# Point mutations in a nanobody modeled against a stress responsive A/B barrel protein

The starting design is a nanobody (VHH) that sits across a helix and a neighboring strand of its target, a Bacteroidota protein containing a stress responsive A/B barrel domain. All structures are computed, and every statement about binding is a prediction from the modeled interface, not a measurement.

Target sequence: MIKHIVFFRLLPGLREAGAADLLEEVSYQLGLLPALVPGILNFEICRNIAVDPKAADIVLVSEFTDTDALKAYQIHPAHLAFVEWNRNKCPKMAVADYEF

Starting design: EVQLLESGGGEVQPGGSLRLSCAASGFTFSSSSLSWYRQAPGKQREWVSGIEPDGGTNYAESVKGRFTISRDNAKNTLYLQMSSLRAEDTAVYYCAKFDIDGIRGRMYWGQGTLVTVKP

Predicted complex (target, then binder):
């Protein structure tokens, strides 16, 4: 199986007042994917609580059968629509994929 | 608390039909997306089908044309109508829901219902 971990961080200009509401909206939109996209075996979205200049804002932890299932998820129209909508808000900061 | 309870599993002949039910509570059912998953003995869990609040549906290629997901918002119940069943459909079937509680979103799972398609 594949673990797919994504760290998202708000663009610098958006980390002011209203950031919490925006993060809530990003988490909501990302959370629509498990019912829309085949192959998502598990899906967890958490707000990061670390106090660190390098800390991400949102952490996604997801699971897939194999790399083909992960690729199918990544190119799925619902995922691409989320990426486009999120591009100027809370883009991905880092990604980790590993077998388990 | 989100609760999901599957029923309707059993033994069936190849080519037969079953309808699975998932009784739901602890959340607003009519505004929720829901899914069916399955796990065959000794295999990894796989996604089967999903349904959105607006009625949009999607299916794994292996079940497309044979399985139908539906919902009854008045009864807070998710269904999976299975037809043209095959031996490879033998699995424990799970109802699932992604939900956000505060700053954490995660998948919620039922206990599962066993479907056995006799060889």

Residues are numbered sequentially along each chain, not by an antibody scheme. Binder Ile103, Gly105 and Met107, all in CDR3, form backbone hydrogen bonds with target strand residues Arg47, Ile45 and Phe43, respectively. Binder Phe98 lies between that strand and the helix, while CDR2 meets target Leu36. Framework residues Tyr37, Arg45 and Trp47 engage the target from Pro38 to Leu41.

Each design adds one binder mutation to the reference, the best design so far, which is initially the starting design.

## Gly105→Val

Gly105 in CDR3 pairs with the backbone of target Ile45. Valine here is predicted to be very harmful and is not kept. The model yields no reliable placement, so new contacts cannot be described; a branched side chain may crowd the paired strands.

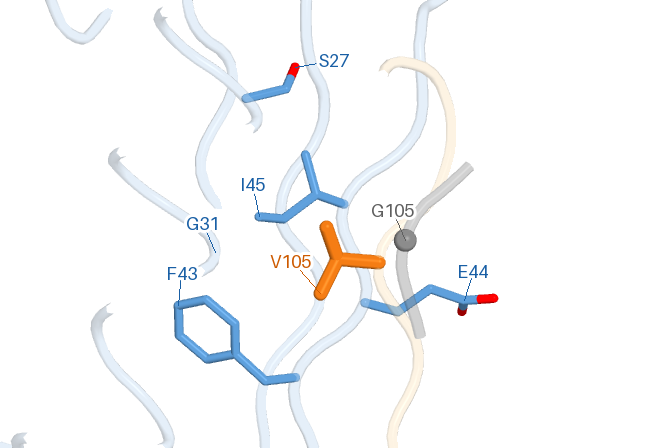
Gly105→Val near target Ser27, Gly31 and Phe43 to Ile45, with the old side chain gray, the new one orange and target residues blue. Each close-up shows one of several predicted models, with close polar atoms joined by dashes; the text goes by what most predictions agree on, which may be fewer bonds.

## Arg106→Gln

Arg106 in CDR3 only grazes target Phe43 and Glu44. With glutamine, predicted affinity is about the same, and the reference stands. Gln106 still brushes target Phe43, suggesting that the positive charge contributes little.

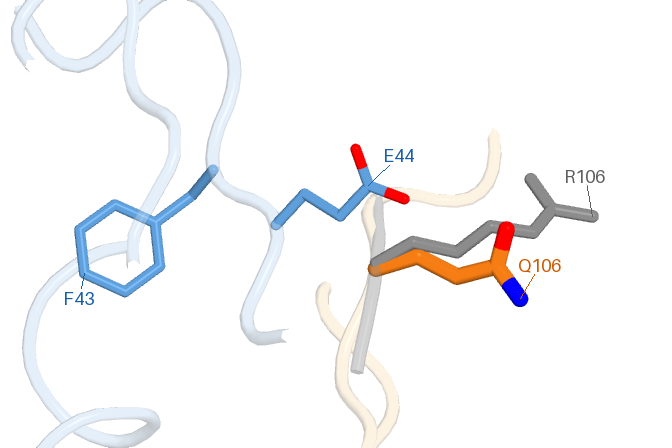
Arg106→Gln beside target Phe43 and Glu44.

## Glu52→Leu

Glu52 in CDR2 rests against target Leu36. Predicted affinity is far higher with leucine, and this design becomes the reference. Leu52 contacts both Leu32 and Leu36 of the target helix, while binder Trp47 gains a hydrogen bond to the backbone of target Pro34 and a contact with target Val37. This nonpolar patch probably suits leucine better than a carboxylate, which is costly to remove from water.

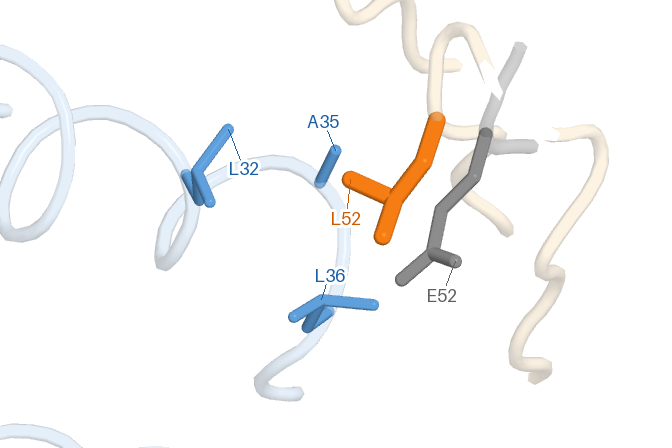
Glu52→Leu with target Leu32, Ala35 and Leu36.

## Gly105→Phe

This mutation adds an aromatic ring where glycine offers only its backbone to target Ile45. It is predicted to be harmful, so glycine stays. Phe105 keeps the backbone bond and touches target Ser27 and Ile45, but binder Ile100 loses its contact with Ser27. The ring appears to compete for space that CDR3 already uses.

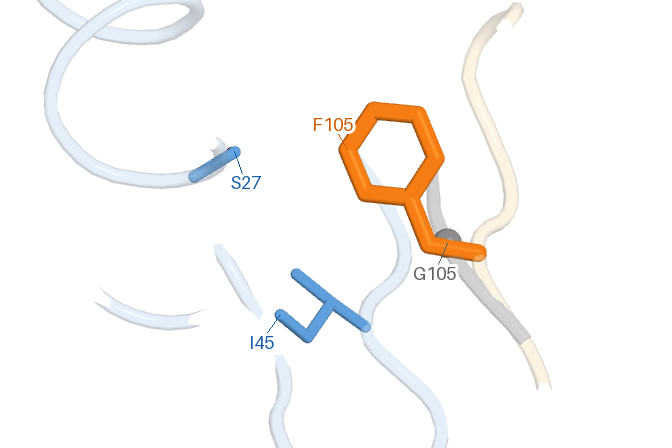
Gly105→Phe beside target Ser27 and Ile45.

## Arg104→Ser

Arg104 in CDR3 forms a salt bridge with target Glu44 in the starting design, but in the current reference it merely skims target Ile45 and Arg47. Serine is predicted to be helpful and joins Leu52 in the reference. Ser104 forms a hydrogen bond to the backbone of target Arg47, which plausibly secures the loop better than a long, loosely engaged arginine.

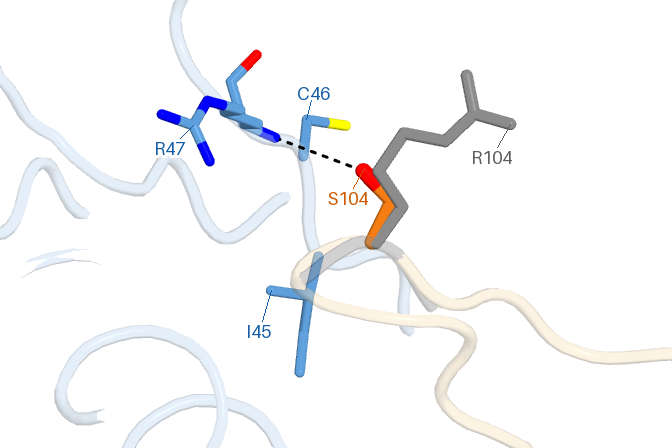
Arg104→Ser with target Ile45, Cys46 and Arg47.

## Gly50→Val

Gly50 in CDR2 makes marginal contact with target Ala35. Valine is predicted to be harmless but brings no advantage, and it is not adopted. Val50 and binder Leu52 settle against Ala35, and binder Tyr37 and Arg106 gain contacts with target Leu41 and Glu44, respectively. However, binder Trp47 loses its hydrogen bond to target Pro34 and its contacts with Leu36 and Val37, so gains and losses seem to cancel.

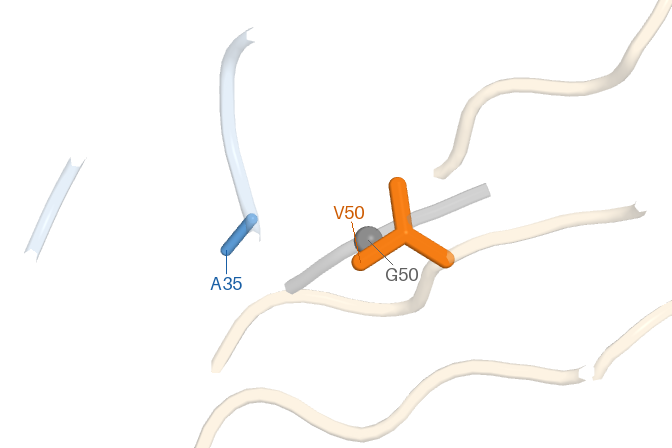
Gly50→Val next to target Ala35.

## Phe98→Tyr

Phe98 in CDR3 nestles among target Gly31, Pro34, Phe43 and Ile45. Adding a hydroxyl makes predicted affinity far lower, and phenylalanine is retained. Tyr98 touches the same residues, and binder Ile100 even gains target Tyr28, so the contacts do not explain the result. One possibility is that the hydroxyl is buried without a hydrogen-bonding partner.

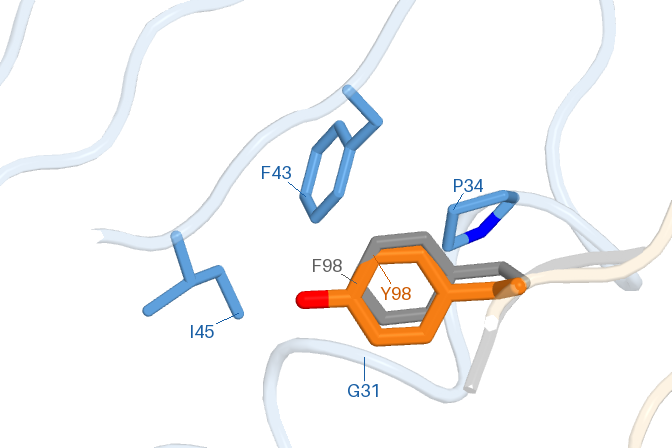
Phe98→Tyr among target Gly31, Pro34, Phe43 and Ile45.

## Gly102→His

Gly102 in CDR3 lightly touches Glu24 and Ser27 of the target helix. Histidine lowers predicted affinity and is set aside. His102 lies against target Glu24 and hydrogen-bonds to it, which does not account for the loss. The loop may depend on a backbone shape that glycine adopts more easily.

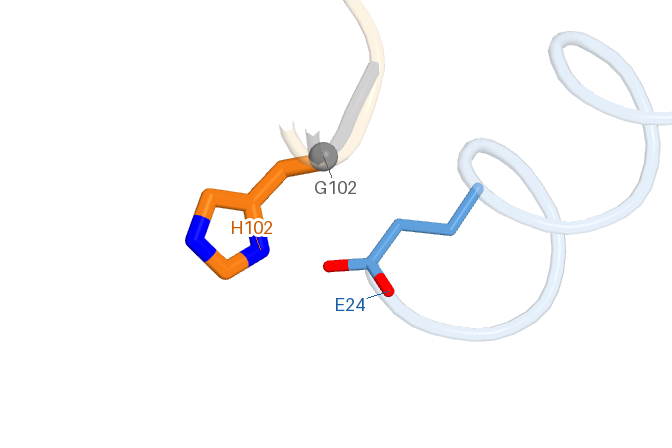
Gly102→His beside target Glu24.

## Ser33→Asp

Ser33 in CDR1 sits just within reach of target Leu32 and Ala35. The mutation is predicted to be strongly harmful, and serine remains. Asp33 presses against Ala35, while binder Leu52 loses target Leu32. A charge beside this nonpolar patch is probably unfavorable in itself and may also disturb the leucine packing.

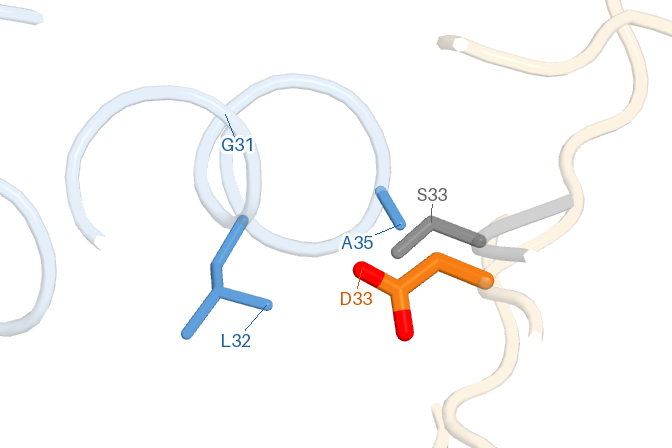
Ser33→Asp with target Gly31, Leu32 and Ala35.

## Gly50→Met

Methionine places a long side chain where Gly50 scarcely meets target Ala35. Predicted affinity falls sharply, leaving the reference unchanged. Met50 contacts target Ala35 and Pro38, and binder Ser33, Tyr37 and Trp47 gain target Ala35, Leu41 and Gly39, respectively. As with valine, Trp47 loses its hold on target Pro34, Leu36 and Val37. That shared loss cannot explain the difference between the two mutations, but the larger methionine may add crowding.

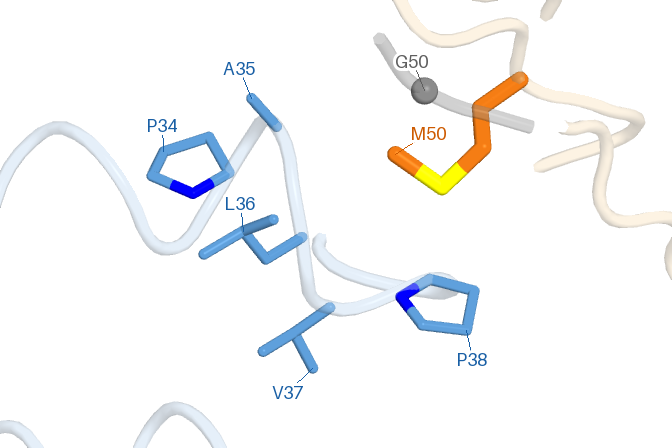
Gly50→Met alongside target Pro34 to Pro38.

## Ile51→Met

Ile51 in CDR2 has only a glancing contact with target Ala35. Methionine is predicted to be neutral and is not carried forward. Its contact with Ala35 is equally faint, consistent with a side chain directed away from the interface.

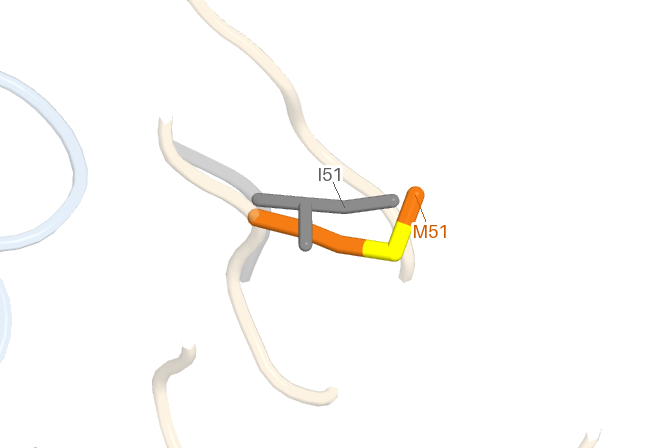
Ile51→Met, with no target residue close enough to be drawn.

## Ile100→Val

In the reference, Ile100 of CDR3 lies against target Ser27 and Ile45. Predicted affinity is higher with valine, which enters the reference alongside Leu52 and Ser104. Val100 keeps Ser27 and exchanges Ile45 for target Tyr28. The shorter side chain may fit more comfortably against the helix.

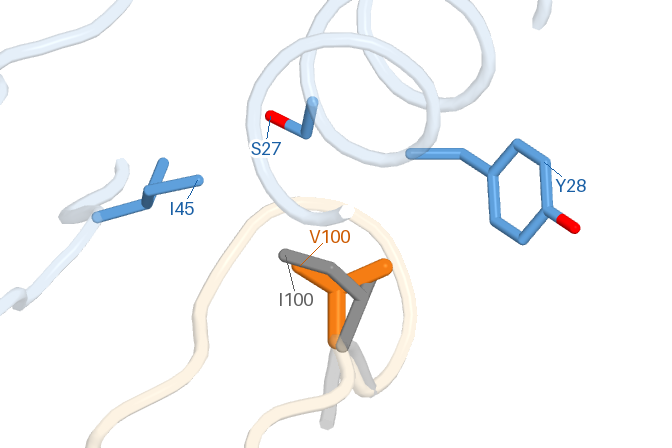
Ile100→Val with target Ser27, Tyr28 and Ile45.

## Leu34→Phe

Leu34 in CDR1 hardly reaches target Ala35. Phenylalanine leaves predicted affinity essentially unchanged, so leucine stays. The ring engages Ala35 no further, probably because this position faces the nanobody core.

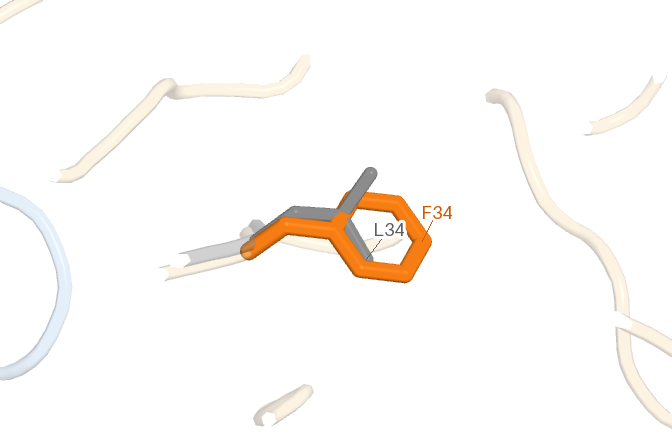
Leu34→Phe, with no target residue near enough to appear.

## Ile103→Tyr

Ile103 in CDR3 contacts target Leu23, Glu24, Arg47 and Ile58, and its backbone hydrogen-bonds to target Ser27. Tyrosine is predicted to be harmful and is not retained. Tyr103 preserves most of these interactions but trades Ile58 for target Ala20. This suggests that compact isoleucine fills the space between helix and strands better than a longer ring with a polar tip.

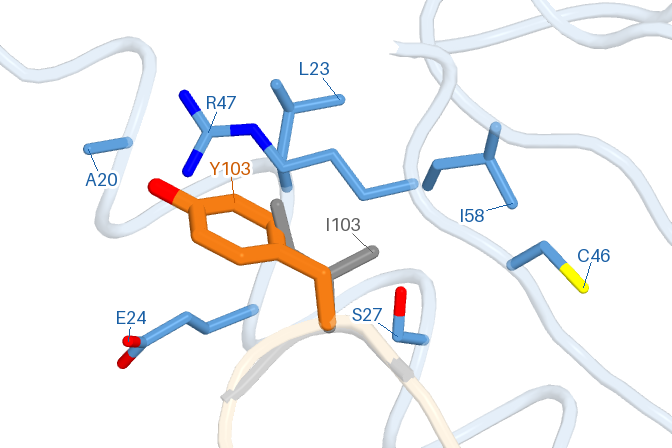
Ile103→Tyr among target Ala20, Leu23, Glu24, Ser27, Arg47 and Ile58.

## Ser104→Gln

Ser104 hydrogen-bonds to the backbone of target Arg47. The glutamine design has similar predicted affinity, and the reference keeps serine. Gln104 also bonds to that backbone and adds packing against target Cys46 and Arg47. The shared hydrogen bond therefore seems to matter more than the extra contact.

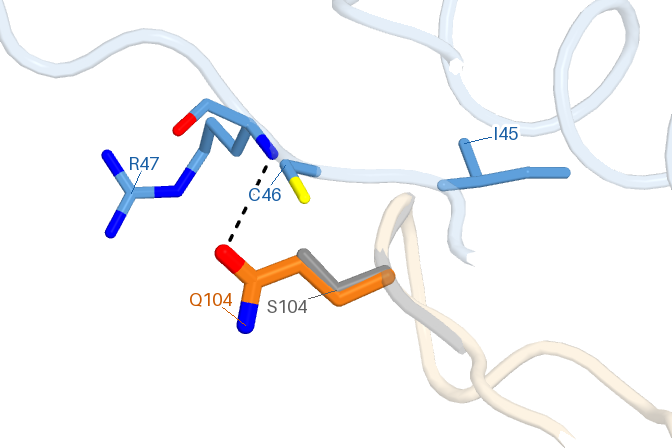
Ser104→Gln beside target Ile45, Cys46 and Arg47.

## Gly105→Trp

Tryptophan replaces the glycine that pairs with target Ile45. Predicted affinity is much lower, and the reference holds. Trp105 maintains the backbone bond and contacts target Ser27, Tyr28 and Ile45, but binder Ile103 loses target Leu23 and Glu24 and its hydrogen bond to Ser27. Taken with valine and phenylalanine, this suggests that bulky or branched side chains here disrupt the seating of CDR3.

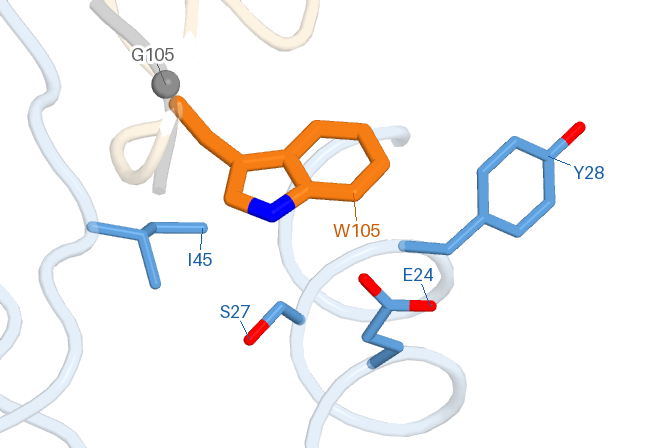
Gly105→Trp with target Glu24, Ser27, Tyr28 and Ile45.

## Glu52→Leu, Ile100→Val and Arg104→Ser together

The highest-ranked design carries these three mutations. Its predicted affinity is far higher than that of the starting design, and its interface is modeled with confidence.

Final design: EVQLLESGGGEVQPGGSLRLSCAASGFTFSSSSLSWYRQAPGKQREWVSGILPDGGTNYAESVKGRFTISRDNAKNTLYLQMSSLRAEDTAVYYCAKFDVDGISGRMYWGQGTLVTVKP

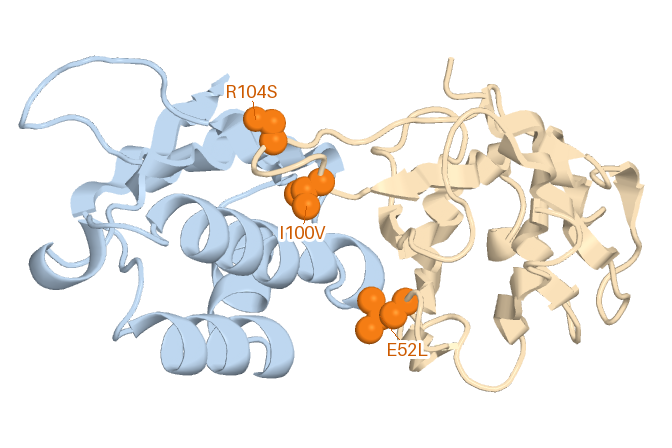
The whole final complex, with the target pale blue, the binder pale orange and side chains that differ from the start as orange spheres.

The predictions favor a binder that pairs its CDR3 backbone with the target strand and covers the adjacent helix with closely fitting nonpolar side chains. Along the strand, binder Gly105 and Met107 bond to target Ile45 and Phe43, and a neutral polar residue at position 104, serine or glutamine, reaches the backbone of target Arg47. Toward the helix, the preferred binder residues are leucine at 52, phenylalanine at 98, valine at 100 and isoleucine at 103. Binder Tyr37, Arg45, Trp47 and Asn58 add hydrogen bonds to the target backbone between Pro34 and Leu41, although no mutation tests them directly.

The predictions disfavor acidic residues at binder positions 33 and 52, tyrosine at 98 or 103, histidine at 102, methionine at 50 and every tested replacement of Gly105. The mutations tried at the peripheral positions 34, 51 and 106 make little difference. Added contacts alone are a poor guide to predicted affinity here, particularly when a larger side chain costs its neighbors their own contacts.